Researcher: A tryptophan on a helix marks this site on cystatin-B, a cysteine protease inhibitor, here from Cyprinodontoidei fish. The binder is a nanobody, numbered sequentially.

The target is: MSEGNMLGAWSETKPAGGDFTMLTSWLRYISEETTKRKFNEFKPIEYKEQLVHGKNYVIKVQVGENDYVLLQVFQSFPLGNKVETKFEGVQDDHKRDDPLKPF

The starting design is: QLQLVESGGGLVQAGGSMRLSCAASGSVTSDIAGWHRQAPGKQRELVAAIDGGRLKYDDSVKGRFTISRDNTKNTVYLQMNSLKVEDTAVYYCARTVRRGGLWPYWGQGTQVTVSS

Here is the predicted structure of the unmutated complex.
């Protein structure tokens, strides 16, 4: 197993693919309200995850041609088909090659 | 824990009207409420949101849809007028609770189908 799959360690960078699809519209809304911006696009491209009592995520989201933000999100473990999600924050003004650094 | 029950969806003729309801169980205070929709083959998108007295609408529904809240019934509504075939989607109610962070809760969705 990779070192990033250990409890408490952050994973390697993963492509977002279809991940976060159910959350995308809400994450976009909250991020726009928090940054006071209206994004031209909102496409999660990659993320890291950390196993805790649930999962922490740091997600790089493309919001323009050369314009990225980092999101921090927590999701609880499922309990009876319930998963609780918490928006932790957004960092504006990132570039494509910036590291996925927890904040 | 917050549970949401959506109702009011169904089949409607283009040009018609429909009202969706989202009742929440439990105590909910000072929340963001919203409606999102997901059409076949598309990503879920925000339709309308209400945060205190502030309203937000997607450009495609402005002037046709109205979000409102009845705090005595702990219920949020989406009034949809002048419906178009393009409004066909599963509509999801979302409530965001402010408690040490921002916590979204979702309904199971209700189908709205607009026929030509």
């Amino acid at each position: 197993m990779s070192e990033g799959n250990m409890l408490g360690a952050w994973s390697e960078t993963k492509p977002a693919g279809g991940d976060f699809t159910m959350l995308t519209s809400w994450l976009r809304y909250i991020s726009e309200e928090t940054t006071k911006r209206k994004f031209n696009e909102f496409k999660p491209i990659e993320y890291k995850e950390q196993l805790v009592h649930g999962k922490n995520y740091v997600i790089k989201v493309q919001v323009g041609e050369n314009d990225y933000v980092l999101l921090q999100v927590f999701q609880s473990f499922p309990l009876g088909n319930k998963v609780e999600t918490k928006f932790e924050g957004v960092q504006d003004d990132h570039k494509r090659d910036d590291p996925l650094k927890p904040f | 824990q917050l549970q949401l029950v959506e109702s009011g969806g169904g089949l409607v003729q283009a040009g018609g009207s429909m009202r969706l309801s989202c009742a929440a169980s439990g105590s909910v205070t000072s929340d963001i409420a919203g409606w999102h929709r997901q059409a076949p083959g598309k990503q879920r998108e925000l339709v309308a949101a209400i945060d205190g007295g502030r309203l937000k609408y997607d450009d495609s529904v402005k002037g046709r849809f109205t979000i409102s809240r009845d705090n005595t019934k702990n219920t949020v509504y989406l009034q949809m007028n002048s419906l178009k075939v393009e409004d066909t989607a599963v509509y999801y109610c979302a409530r965001t609770v402010r408690r040490g962070g921002l916590w979204p809760y979702w309904g199971q969705g209700t189908q709205v189908t607009v026929s030509s």

How do they meet?

Modeller: The binder's framework and loops cover the target's helix around Trp26 and Tyr29, while CDR3 also lies along the target's Glu84–Phe87 strand. All structures and outcomes here are computed predictions, with no assay behind them. Each step mutates the binder and is scored against the reference, the best design so far.

Researcher: What about tyrosine in place of Ile32 in CDR1 and asparagine in place of Gly100 in CDR3? The isoleucine rests on target Tyr29, and the glycine grazes target Lys86.

Modeller: The pair is inferior by the score. Tyr32 reaches target Trp26 as well as Tyr29, but binder His36 and Thr96 lose contacts with Trp26. The ring may crowd its neighbours, though neither mutation is isolated.

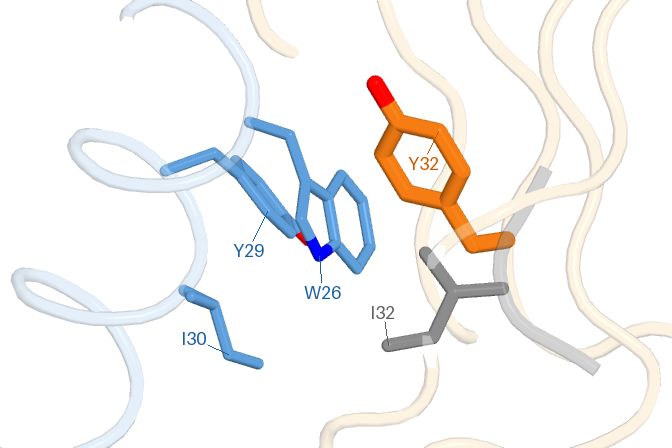
Tyrosine (orange) in place of Ile32 (gray), with target Trp26, Tyr29 and Ile30 in blue. Throughout, dashed lines are the polar contacts of just the one model drawn; some don't hold up in repeat predictions, and the text doesn't count them.

Researcher: And phenylalanine in place of Pro104, a CDR3 residue touching target Trp26 and Thr85?

Modeller: The modelled interface improves, making this the reference. Phe104 adds target Leu27, Ile30 and Phe87, plus a backbone hydrogen bond to Thr85. Proline lacks an amide hydrogen, so the gain may reflect both strand pairing and hydrophobic packing.

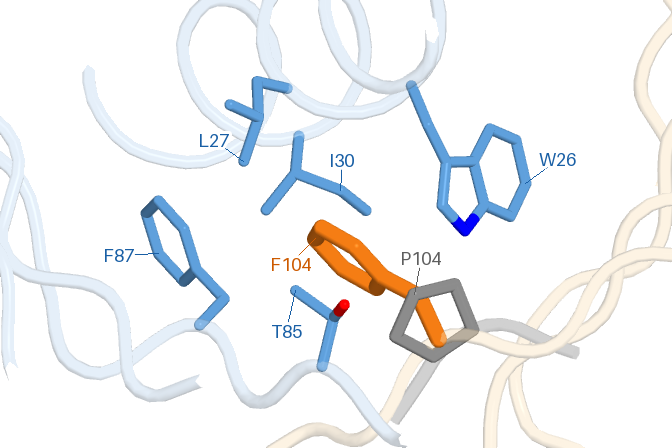
Phenylalanine in place of Pro104, with target Trp26, Leu27, Ile30, Thr85 and Phe87.

Researcher: What of tyrosine in place of both Arg54 in CDR2 and Arg95 in CDR3? The former has a salt bridge to target Glu33, while the latter skims target Trp26.

Modeller: That is a large predicted loss. Tyr54 finds no lasting partner, and Tyr95 stays marginal. The missing charge pair is the likelier cause.

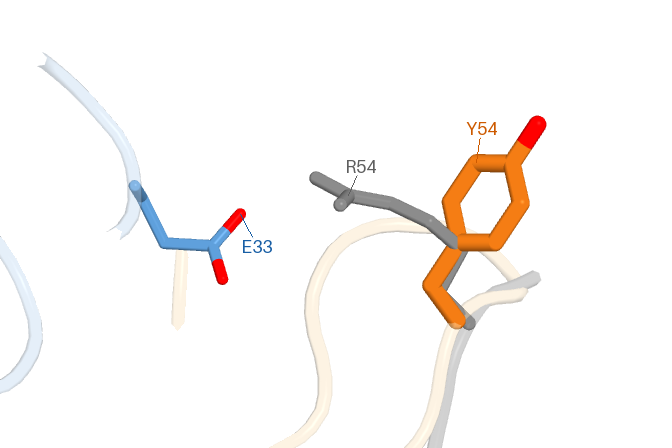
Tyrosine in place of Arg54, with target Glu33.

Researcher: In CDR3, how about glycine in place of Arg99 and phenylalanine in place of Trp103? The arginine pairs with target Glu84, and the tryptophan covers target Phe74, Glu84, Thr85 and Lys86.

Modeller: Together they are expected to reduce affinity sharply. The salt bridge disappears, and the smaller ring keeps only Glu84 and Lys86. Either loss could matter.

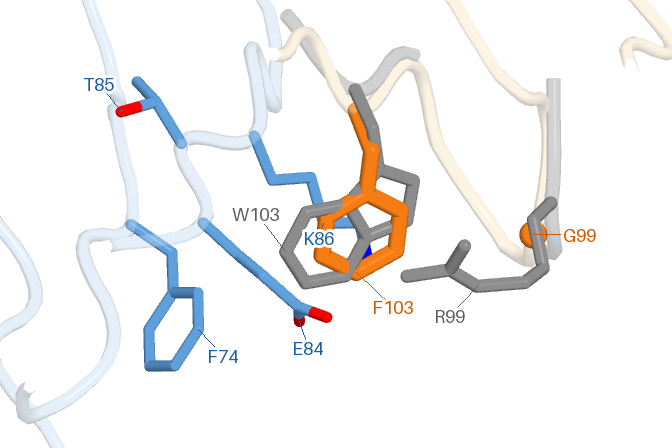
Phenylalanine in place of Trp103 and glycine in place of Arg99, with target Phe74, Glu84, Thr85 and Lys86.

Researcher: And tyrosine in place of Ala94, which meets target Trp26 at the base of CDR3?

Modeller: The modelled interface deteriorates badly. Tyr94 makes no stable contact, and the binder shifts, losing bonds to target Ser25 and Glu33. There is probably too little room for a rigid ring.

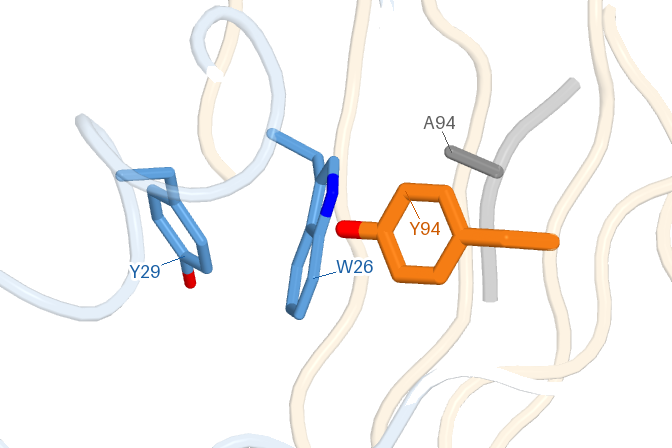
Tyrosine in place of Ala94, with target Trp26 and Tyr29.

Researcher: What about arginine in place of Gly101, a CDR3 residue just brushing target Lys86?

Modeller: It is far inferior by the score. Arg101 forms a salt bridge with target Glu88 but lies against the positive Lys86, and binder Gly100 and Tyr105 lose hydrogen bonds to the strand. Repulsion or loop strain may outweigh the new pairing.

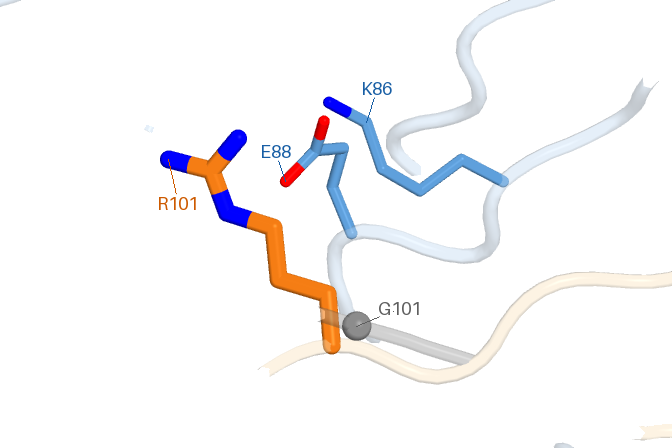
Arginine in place of Gly101, with target Lys86 and Glu88.

Researcher: Suppose CDR3 has tyrosine in place of Arg95, at the fringe of target Trp26, and glutamine in place of Tyr105, which leans on and hydrogen-bonds to target Glu84?

Modeller: This is predicted to be tolerated, scoring about level, so the reference stays. Tyr95 has no persistent contact and Gln105 only grazes target Lys82, but gains elsewhere, including binder Thr96 bonding to Trp26, may compensate. This also points to Arg54's removal as the cause of the earlier loss involving Tyr95.

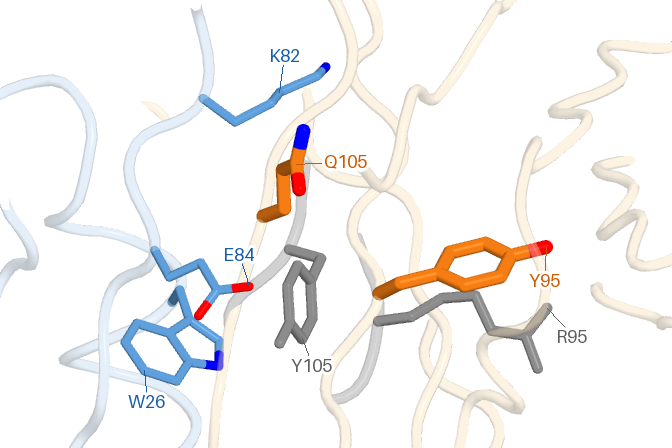
Glutamine in place of Tyr105 and tyrosine in place of Arg95, with target Trp26, Lys82 and Glu84.

Researcher: And glutamate in place of Gly100 with tyrosine in place of Gly101? The first glycine's backbone bonds to target Lys86, which the second hardly reaches.

Modeller: They are predicted to be severely damaging. No reliable binding arrangement emerges, so contacts cannot explain it. The turn may need glycine's flexibility.

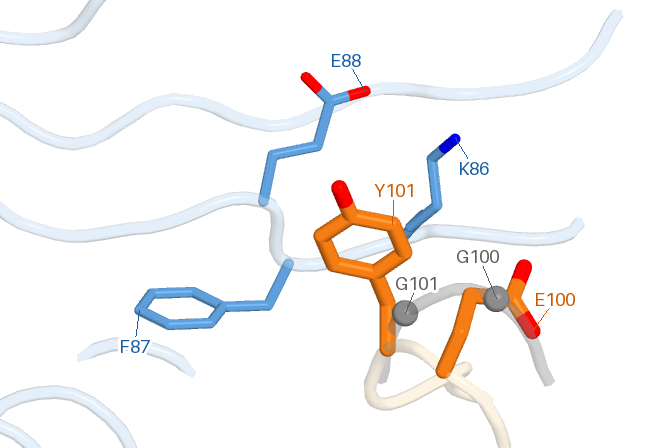
Tyrosine in place of Gly101 and glutamate in place of Gly100, with target Lys86, Phe87 and Glu88.

Researcher: What of glycine in place of Leu102? This CDR3 leucine touches target Ile30 and pairs its backbone with target Phe87.

Modeller: A large predicted loss follows. The backbone bond survives, but the Ile30 contact goes. Strand pairing apparently needs support from a hydrophobic side chain, and glycine may also loosen the loop.

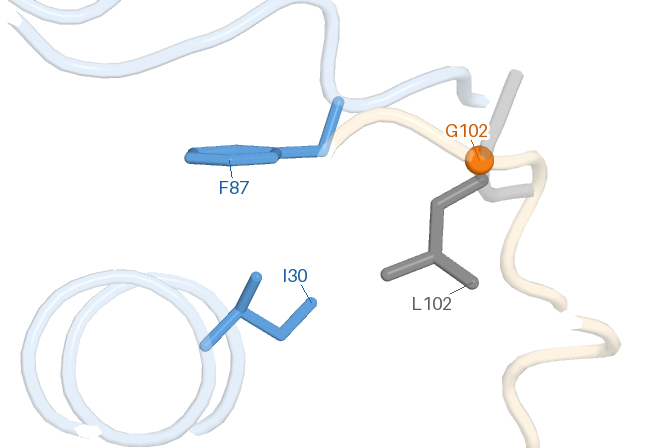
Glycine in place of Leu102, with target Ile30 and Phe87.

Researcher: How about serine in place of Thr29 in CDR1 and leucine in place of Phe104? The threonine has no regular target partner, while the ring touches target Trp26, Leu27, Ile30, Thr85 and Phe87.

Modeller: This step is superior by the score, and both mutations enter the reference. Ser29 stays off the interface, while Leu104 keeps Trp26, Leu27 and the backbone bond to Thr85. Reduced contact does not explain a gain. Leucine may fit more easily, but its share is unresolved.

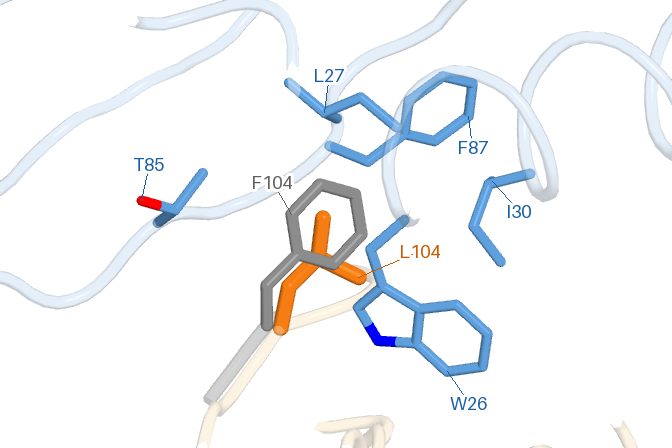
Leucine in place of Phe104, with target Trp26, Leu27, Ile30, Thr85 and Phe87.

Researcher: Then isoleucine in place of Leu104, which sits against target Trp26 and Leu27?

Modeller: That is expected to reduce affinity. Ile104 retains Trp26 and the backbone bond but trades Leu27 for target Ile30 and Thr85, while binder Leu102 loses Ile30. Branching nearer the backbone may disturb their shared packing.

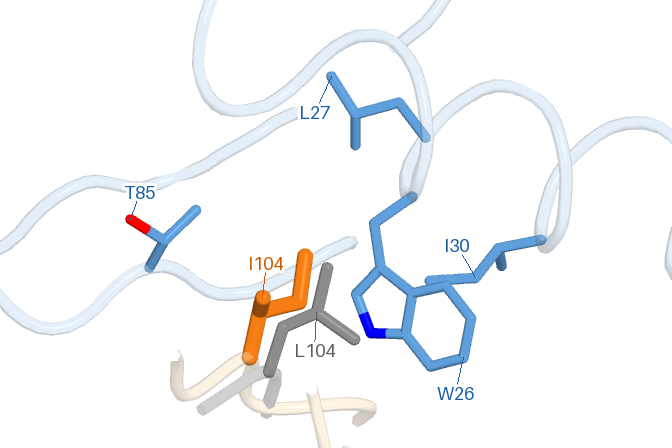
Isoleucine in place of Leu104, with target Trp26, Leu27, Ile30 and Thr85.

Researcher: What about lysine in place of Arg98 with phenylalanine in place of Trp103? That CDR3 arginine has no settled target contact, whereas the tryptophan spans target Phe74 and Glu84 through Lys86.

Modeller: The design is far inferior by the score. Lys98 is likewise unengaged, and Phe103 holds only Lys86. Both steps that shrink this ring fare badly, suggesting that the broad indole matters, although neither isolates it.

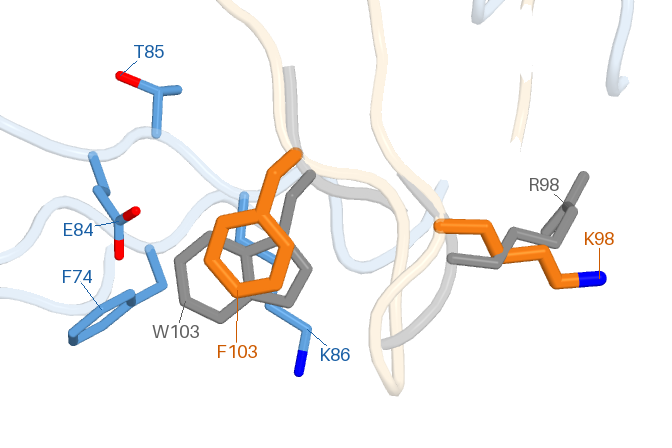
Phenylalanine in place of Trp103 and lysine in place of Arg98, with target Phe74, Glu84, Thr85 and Lys86.

Researcher: And tryptophan in place of Gly100, whose backbone bonds to target Lys86?

Modeller: The modelled interface deteriorates. The bond persists and the ring adds no contact, so the contacts offer no explanation. Glycine may simply suit this turn better.

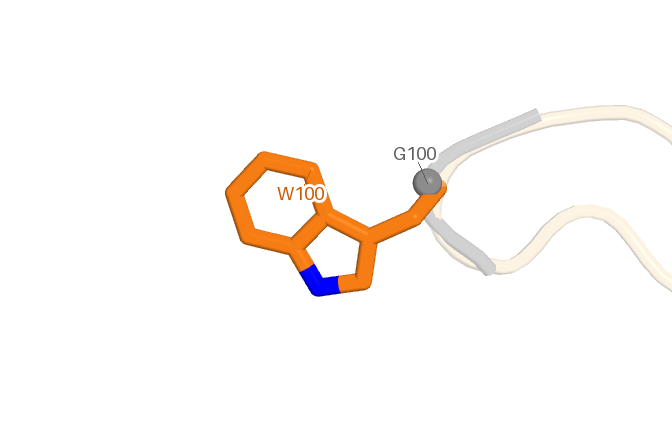
Tryptophan in place of Gly100, with no target residue near enough to draw.

Researcher: What of asparagine in place of Asp51 in CDR2 and glutamate in place of Ala94? The aspartate lacks a consistent target partner, and the alanine touches target Trp26.

Modeller: It is a predicted gain, and the reference takes both. Asn51 hydrogen-bonds to target Glu33, and Glu94 both touches and hydrogen-bonds to Trp26, although binder Gly100 and Tyr105 lose their strand bonds. Removing a negative charge near Glu33 may help, and flexible glutamate may fit where tyrosine does not. The credit cannot be divided.

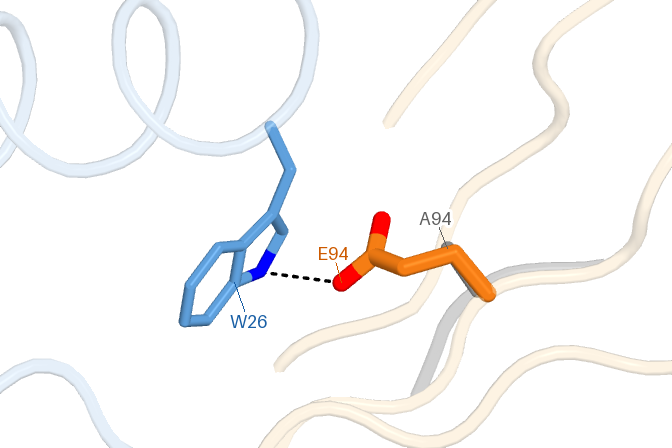
Glutamate in place of Ala94, with target Trp26.

Researcher: How about aspartate in place of Ile32, which now rests against target Ile30?

Modeller: It is expected to reduce affinity greatly. Asp32 loses that contact, and binder Glu94 loses its bond to target Trp26. A carboxylate probably suits this hydrophobic patch poorly and might repel Glu94.

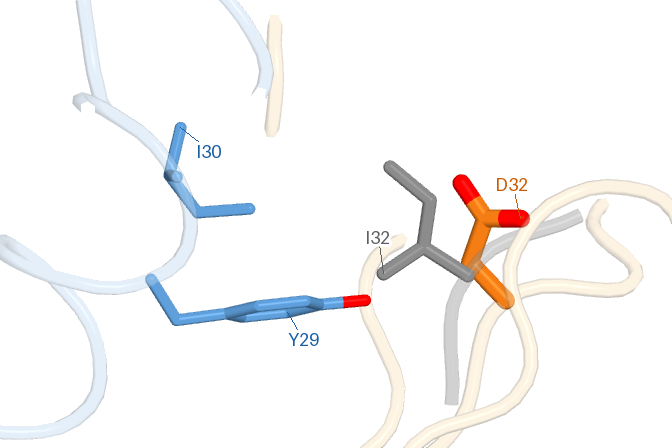
Aspartate in place of Ile32, with target Tyr29 and Ile30.

Researcher: And glycine in place of Asn51 with phenylalanine in place of Leu104? The asparagine bonds to target Glu33, and the leucine now touches target Trp26 and Thr85.

Modeller: The modelled interface deteriorates sharply. That Glu33 bond goes, and although Phe104 adds target Leu27, the binder shifts and sheds framework contacts with target Ser25, Trp26 and Tyr29. Since phenylalanine is accommodated earlier, Gly51 or the combination may be responsible.

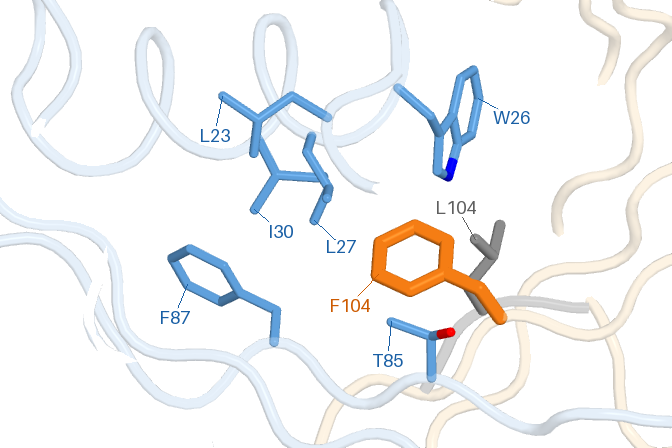
Phenylalanine in place of Leu104, with target Leu23, Trp26, Leu27, Ile30, Thr85 and Phe87.

Researcher: Which design is best overall?

Modeller: The one carrying serine in place of Thr29, asparagine in place of Asp51, glutamate in place of Ala94 and leucine in place of Pro104. It is far superior to the start by the score, with a confidently predicted interface.

Its sequence is: QLQLVESGGGLVQAGGSMRLSCAASGSVSSDIAGWHRQAPGKQRELVAAINGGRLKYDDSVKGRFTISRDNTKNTVYLQMNSLKVEDTAVYYCERTVRRGGLWLYWGQGTQVTVSS

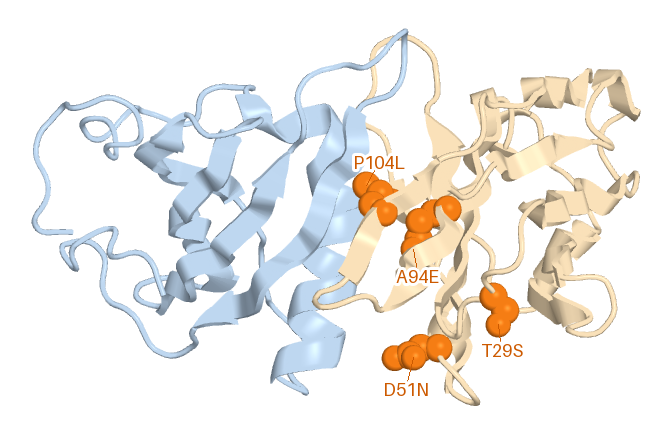
The final complex, with the target pale blue, the binder pale orange and side chains differing from the start as orange spheres.

Researcher: So what does this target want from a binder?

Modeller: The predictions favor a hydrophobic CDR3 stretch joining the target's helix and strand. Binder Leu102 and Leu104 pair their backbones with target Phe87 and Thr85 while their side chains reach Ile30 and Trp26, and binder Trp103 spreads across the strand.

Along the helix, they favor a hydrophobic residue at binder position 32, with polar partners nearby: binder Glu94 for target Trp26, and binder Asn51 and Arg54 for target Glu33. Binder His36, Leu46, Lys56 and Trp106 also line the helix, though no step varies them.

They disfavor replacing the binder's glycines at 100 and 101, shrinking 102 or 103, placing proline or isoleucine at 104, or putting a bulky ring at 94 or an acid at 32. Overall, they favor side chains that fit this arrangement over those that merely add contacts.